The target is the DNA/RNA-binding protein Alba-like domain-containing protein from Coccoidea.

Target sequence: MNNYTKGRCEEEVWQKKNLPIPNLPDDFTWMQVSGGSKIRNLLEAAWKEFNENPSIVWSASGLGLNKAITCAEMTKRKFGNLKQETVVCYREIKEYWDPKIEKLDQLVVIREVPAIHIYLSRE

Starting antibody Fv, numbered sequentially along each chain: VH: QVQLVQSGAEVKKPGASVKVSCKASGYDFALYSIGWFRQAPGQGLEWIGDIILILGIPNYNEIFKGKATMTADTSTNTAYMELSSLRSEDTAVYYCSRILFFFDPDYWGQGTLVTVSS VL: DIQMTQRPDSLSASVGDRVTMSCKSSQSLYNDDFGADLLTWYQQKPGQPPKLLIYWGYTRESGVPDRFSGSGSGTDFTFTISSLQPEDIATYYCQNGYNGRRTFGQGTKVEIK

A model of the two together, with the target as the first chain:
Amino acid sequence: MNNYTKGRCEEEVWQKKNLPIPNLPDDFTWMQVSGGSKIRNLLEAAWKEFNENPSIVWSASGLGLNKAITCAEMTKRKFGNLKQETVVCYREIKEYWDPKIEKLDQLVVIREVPAIHIYLSRE
Amino acid sequence: QVQLVQSGAEVKKPGASVKVSCKASGYDFALYSIGWFRQAPGQGLEWIGDIILILGIPNYNEIFKGKATMTADTSTNTAYMELSSLRSEDTAVYYCSRILFFFDPDYWGQGTLVTVSS
Amino acid sequence: DIQMTQRPDSLSASVGDRVTMSCKSSQSLYNDDFGADLLTWYQQKPGQPPKLLIYWGYTRESGVPDRFSGSGSGTDFTFTISSLQPEDIATYYCQNGYNGRRTFGQGTKVEIK
């Protein structure tokens, strides 16, 4: 990209109401996990909420994917006998490239990274 | 429930190879790792390696590189560990275990005794 | 590799006694991704595979009795049985999982007087 400078990146924005898991309840705890997340902190927050509302979705993409799987499995071990629904998919990343030369147009490079949504519920 | 069931005991001569199987059930096999460990009679536990199924990558303890080969078959939910060029000091109980990514072995197989003797 | 040193090698105590043992690592086991020390305690009875009791230094695995506990941080860890029971006769191992590599201590054998 000799004539371009890397600009901003946009991850696909997930919305709680539009998660790709069928038949989600209206009220659930939604945990979004990134590569920088500390697993113990996530679990402490999630498990406190789970005692009051035993419906949770763990969502992650890219570097957070393995952490989300770990958090979901640890949740199943903590509370026992949970129902699980898992959707494996992709998350869209838009990379914007700005021209160094006035006559060139901005380029948008679309990448996909692996993603997961894990729904756990009691009942 | 999570179960790891290993193949039966083996008796081998020095220089032979052995392949131990570990059949998993009760969870999504492809999303976990399988670890392999051994314990010589009266001794402590020794890590052989992990096979990371979600990444498809074996991670060997340096001591066992070239000695152990770990593989898995996700269609049968079975992991395998092969030891080559067996010596008497390879006599041990060999264990498989389930490993959550970023975590430690939680469920263990029953163990497979491999005896290497002339 | 991280060396794990357990003490004592063995101990003998009466039913109801408080039992402690130590595990020292050659370097810190703290992991920023977890926010925790990656130290795990296993119980192994003769003829059986190891059983996970404590992970992340002090977190008790589900179904493990309250008498089992872990403490410590960094390089110095302690495992405690608050009131020894006959079924606790076993060898106890500490294990580190730091950076995806696994090393066990040599074990502490617990016997009843």

All structures here were predicted, and every judgment of binding was computed from them rather than measured.

## Variant 1: heavy Y32H and L100R

Heavy Y32 hydrogen-bonded to target E73, while heavy L100 lay against target T70, E73 and M74. Replacing them with histidine and arginine was computed to be unfavorable, so the starting sequence remained the working design. No reliable binding geometry emerged. Arginine may have suited the surface around the methionine poorly, but neither substitution was tested alone.

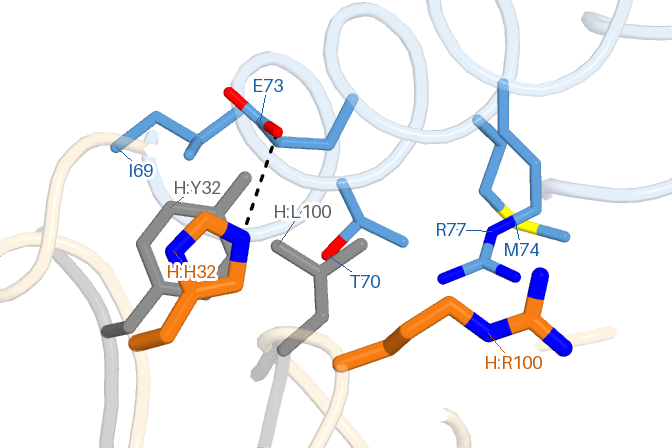
Heavy L100R and Y32H near target I69, T70, E73, M74 and R77, with old side chains gray, new ones orange and target residues blue. Here and below, any dashes link polar atoms that lie close in one sampled model; the text counts only contacts that most of the models share.

## Variant 2: heavy L100F

The same leucine, against target T70, E73 and M74, next became phenylalanine. The calculation favored this substitution, and it entered the working design. Heavy F100 touched target E73 and M74, while heavy F103 traded target R77 for T70. A broad, uncharged ring probably covered this helix better, even though heavy Y32 lost its hydrogen bond.

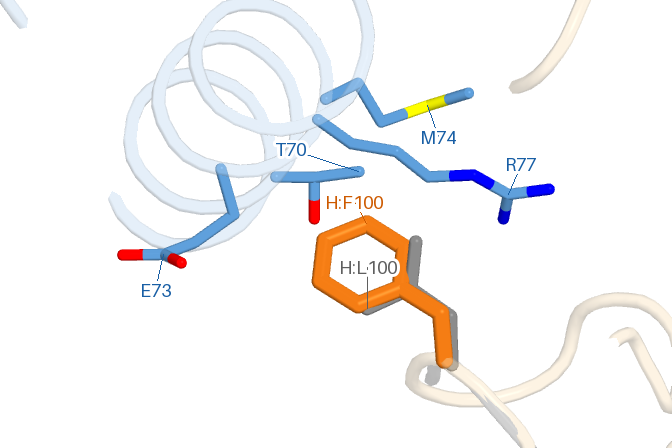
Heavy L100F beside target T70, E73, M74 and R77, with the old binder overlaid on the new pose.

## Variant 3: light A36N and Y58S

Light A36 and Y58 both rested against target R40, the tyrosine also hydrogen-bonding to it. Their replacement was disfavored by the calculation. Neither new residue held a steady contact, and the binder shifted. Heavy L31 and I54 reached target T86 and V88, but light D32 and F34 lost backbone hydrogen bonds to target K38 and R40. The light-chain losses apparently outweighed the gains.

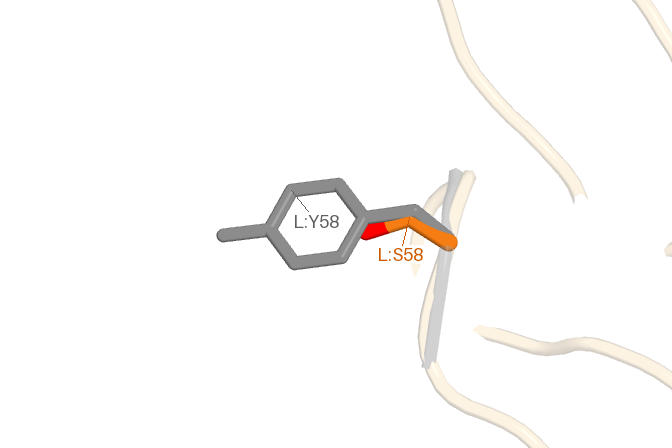
Light Y58S, with the old binder overlaid on the new pose.

## Variant 4: heavy F101G and light Y58S

These substitutions removed the heavy F101 ring from target T70 and the light Y58 ring from target R40. The result was computed to be roughly neutral, and the working design stood. Glycine only grazed target N66, I69 and T70, and serine had no lasting partner. The pose shifted, and new heavy-chain contacts with target T86, I69 and N66 may have balanced the light chain's lost backbone hydrogen bonds.

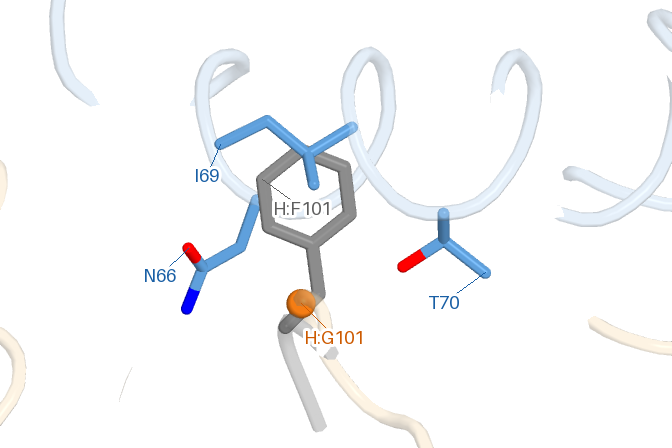
Heavy F101G near target N66, I69 and T70, with the old binder overlaid on the new pose.

## Variant 5: light F34I and G57A

Light F34 leaned on target I39 and shared a backbone hydrogen bond with target R40, whereas light G57 had no steady contact. Computed to be favorable, both substitutions were carried forward. Light I34 preserved those interactions and added a backbone hydrogen bond with target I39, while light A57 stayed off the target. The smaller, branched isoleucine may have helped the backbones align, although an indirect contribution from alanine could not be excluded.

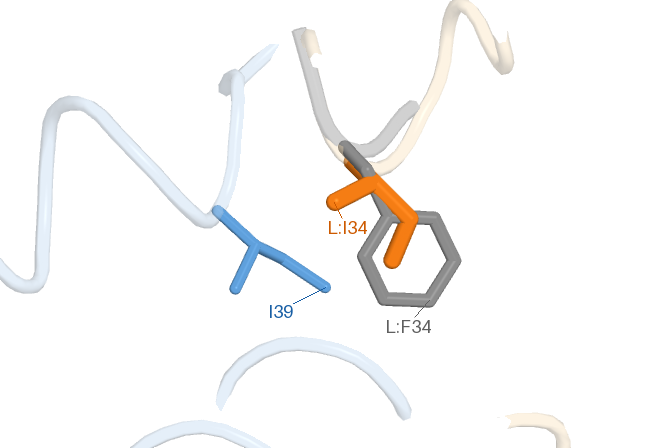
Light F34I beside target I39.

## Variant 6: heavy F101N and light D32T

Heavy F101 now lacked a stable contact, while light D32 held target K38 through a salt bridge and a backbone hydrogen bond. The calculation strongly disfavored this pair. Threonine kept only the hydrogen bond, and asparagine found no partner. Lost charge pairing was a plausible cost, perhaps compounded by a change in the heavy loop's shape.

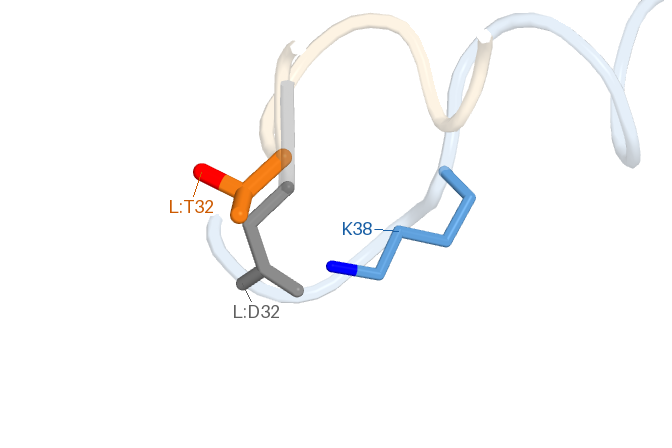
Light D32T beside target K38.

## Variant 7: heavy F101Y and light G35N

Before these substitutions, heavy F101 had no steady partner and light G35 merely brushed target K38 and R40. The variant was computed to be unfavorable. Heavy Y101 met target N66 and light N35 hydrogen-bonded to target N41, but light I34 and W56 lost backbone hydrogen bonds to target I39 and R40. Glycine permits unusual backbone angles, so replacing it may have distorted the light loop.

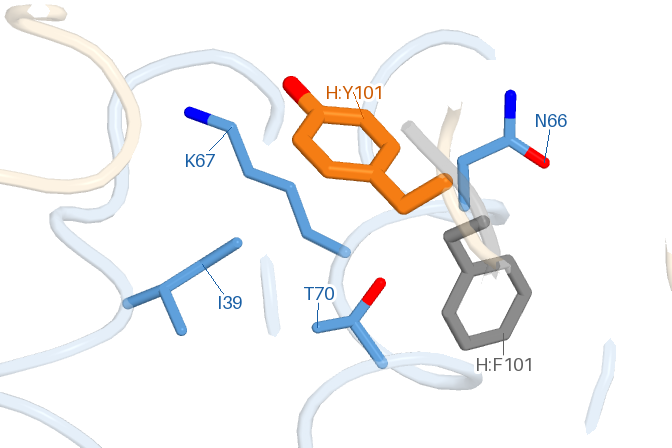
Heavy F101Y near target I39, N66, K67 and T70, with the old binder overlaid on the new pose.

## Variant 8: heavy D106Y and light W56Y

Heavy D106 formed a salt bridge with target R77. Light W56 spanned target R40, L43 and M74, with a backbone hydrogen bond to that arginine. Tyrosine at both positions was disfavored by the calculation. Heavy Y106 made no steady contact, light Y56 only skimmed target M74, and the shifted pose drew heavy F100 off target E73 and M74. Losing the charge, the larger ring or both could have been responsible.

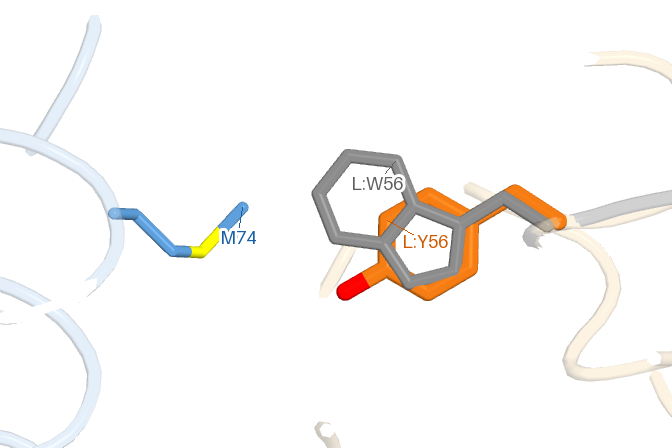
Light W56Y near target M74, with the old binder overlaid on the new pose.

## Variant 9: light Y58R

Light Y58, which lay against target R40 and hydrogen-bonded to it, was changed alone. Arginine was computed to be strongly unfavorable. It placed a positive charge beside target R40, and light T59 lost its hydrogen bond to that residue. Repulsion between the arginines was the likely cause.

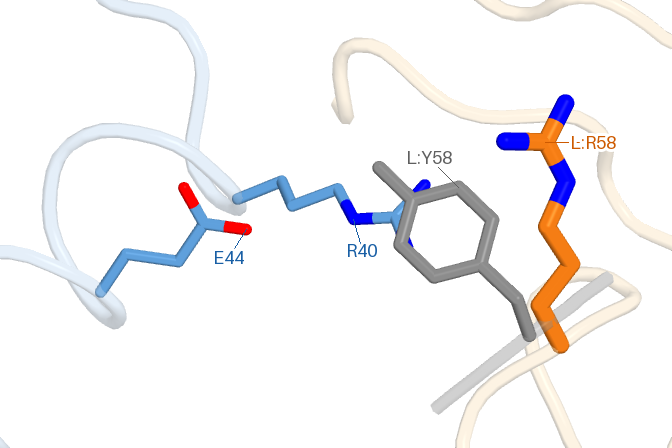
Light Y58R near target R40 and E44.

## Variant 10: light Y58S and R102P

Serine replaced the same tyrosine beside target R40, and proline replaced light R102, which had no regular target contact. The calculation disfavored the combination. Light S58 still hydrogen-bonded to target R40 but lacked the ring's packing, and proline made no contact. That lost packing may have mattered in this pose, or proline may have strained its own loop.

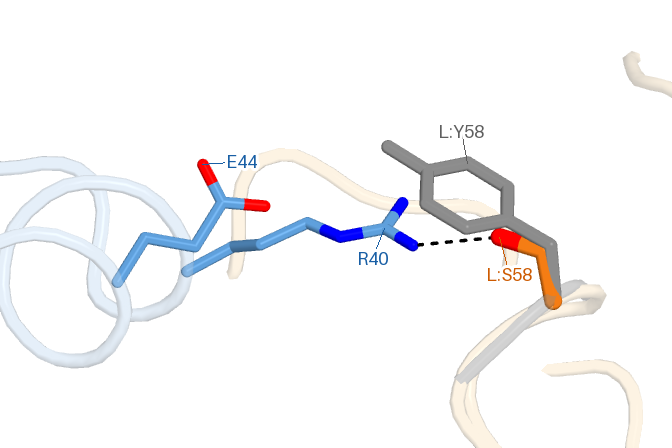
Light Y58S near target R40 and E44.

## Variant 11: light D32T and D33E

Light D32 and D33 formed salt bridges with target K38 and K67, respectively, and backbone hydrogen bonds with target K38 and I39. Changing both was computed to be unfavorable. The hydrogen bonds survived, and glutamate kept the bridge to target K67 but no longer nestled against it. Threonine again gave up the bridge to target K38, reinforcing the inference that light position 32 benefited from negative charge.

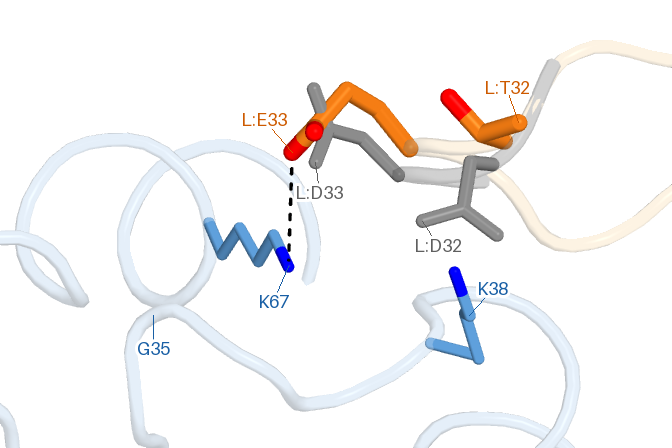
Light D33E and D32T near target G35, K38 and K67.

## Variant 12: heavy D28I and light Y58S

Heavy D28 had no consistent contact, while light Y58 still engaged target R40 through packing and a hydrogen bond. This variant was favored by the calculation and became the working design. Light S58 left the target and the pose shifted, bringing heavy I28 onto target T86, heavy L31 onto target V88 and I116, and heavy Y32 onto target I69. Light D32 lost its backbone hydrogen bond to target K38.

Earlier variants containing light Y58S had brought no computed gain, which suggested that isoleucine helped by extending nonpolar contact onto the target's strands. However, it was never tested alone.

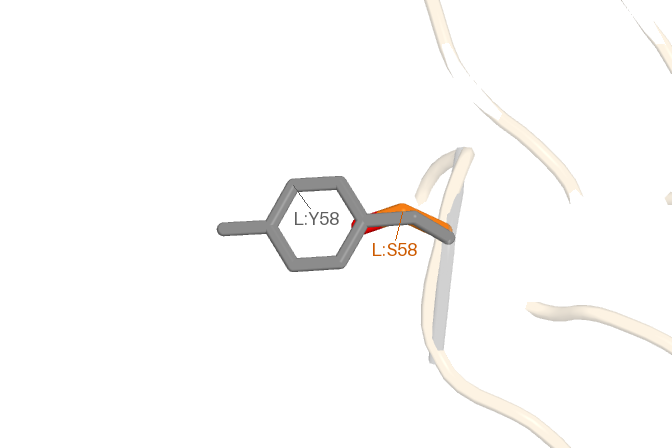
Light Y58S, with the old binder overlaid on the new pose.

## Variant 13: heavy Y32D and F101L

Heavy Y32 now touched target I69 and hydrogen-bonded to target E73. Heavy F101 lay along target N66 and K67, with a backbone hydrogen bond to target T70. These substitutions were disfavored by the calculation. Aspartate held no contact, leucine settled against target T70 and E73, and the binder moved, taking heavy I28 and L31 off the strands. Placing an acid near target E73 or removing the aromatic rings may have undermined the pose.

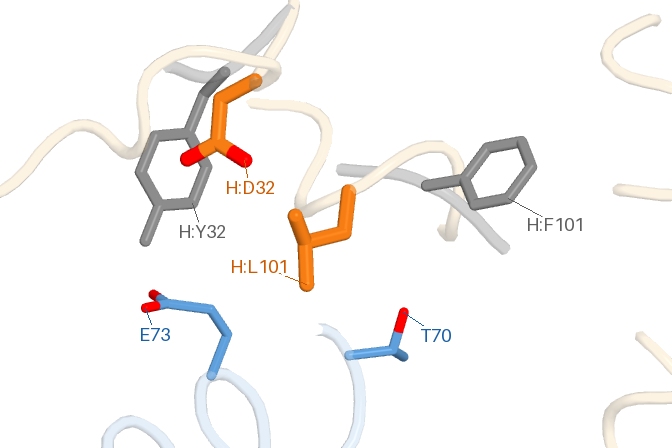
Heavy F101L and Y32D near target T70 and E73, with the old binder overlaid on the new pose.

## Variant 14: heavy I52S and F101G

Heavy I52 had no steady target partner, whereas heavy F101 engaged target N66, K67 and T70. The pair was computed to be strongly unfavorable. Serine stayed off the target, and glycine offered only a backbone hydrogen bond to target N66. Heavy F100 lost target M74, and light D32 lost its salt bridge to target K38. Since heavy F101G had been tolerated in variant 4, the ring may have mattered more in the newer pose, or heavy I52 may have supported the loops from within.

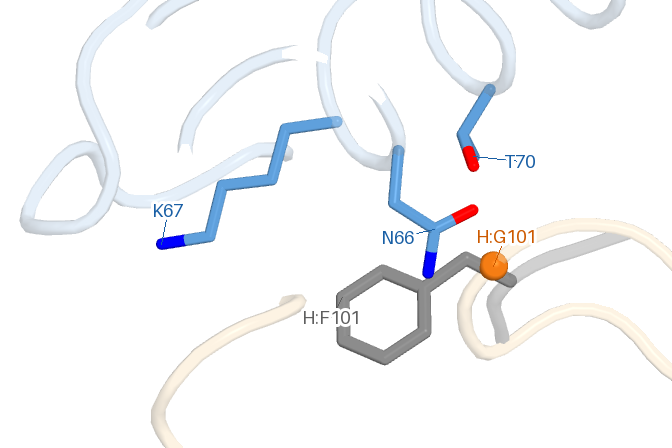
Heavy F101G near target N66, K67 and T70.

## The final design and what the target wants

Variant 12 was the best design overall, computed to be far more favorable than the start, with a confidently predicted interface. It carried heavy D28I and L100F together with light F34I, G57A and Y58S.

Final sequence: VH: QVQLVQSGAEVKKPGASVKVSCKASGYIFALYSIGWFRQAPGQGLEWIGDIILILGIPNYNEIFKGKATMTADTSTNTAYMELSSLRSEDTAVYYCSRIFFFFDPDYWGQGTLVTVSS VL: DIQMTQRPDSLSASVGDRVTMSCKSSQSLYNDDIGADLLTWYQQKPGQPPKLLIYWASTRESGVPDRFSGSGSGTDFTFTISSLQPEDIATYYCQNGYNGRRTFGQGTKVEIK

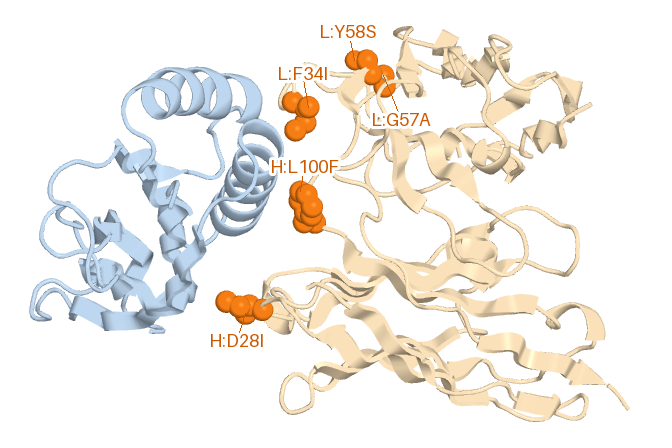
The final complex, with the target pale blue, the binder pale orange and the substituted side chains as orange spheres.

The predictions favored aromatic cover over the target helix running through N66, T70, M74 and R77. Heavy F100 was the clearest case, accompanied by heavy Y32, F101 and F103 and light Y55 and W56. Aliphatic side chains suited the flanks, with heavy I28 and L31 on target T86, V88 and I116, heavy I54 on target L65 and N66, and light I34 on target I39.

They also favored complementary charges. Light D32 paired with target K38 and R40, light D33 with target K67, heavy D106 and light E61 with target R77, and heavy R98 with target E73. Backbone hydrogen bonds tied the acidic light loop to target I39 and R40.

The clearest thing to avoid, by these calculations, was positive charge at light position 58, beside target R40. Serine there was favored only alongside heavy D28I. Paired substitutions argued more tentatively against removing the acids at light 32 and heavy 106, introducing charge at heavy 32 or 100, replacing light G35, or shrinking light W56 or, in the final pose, heavy F101.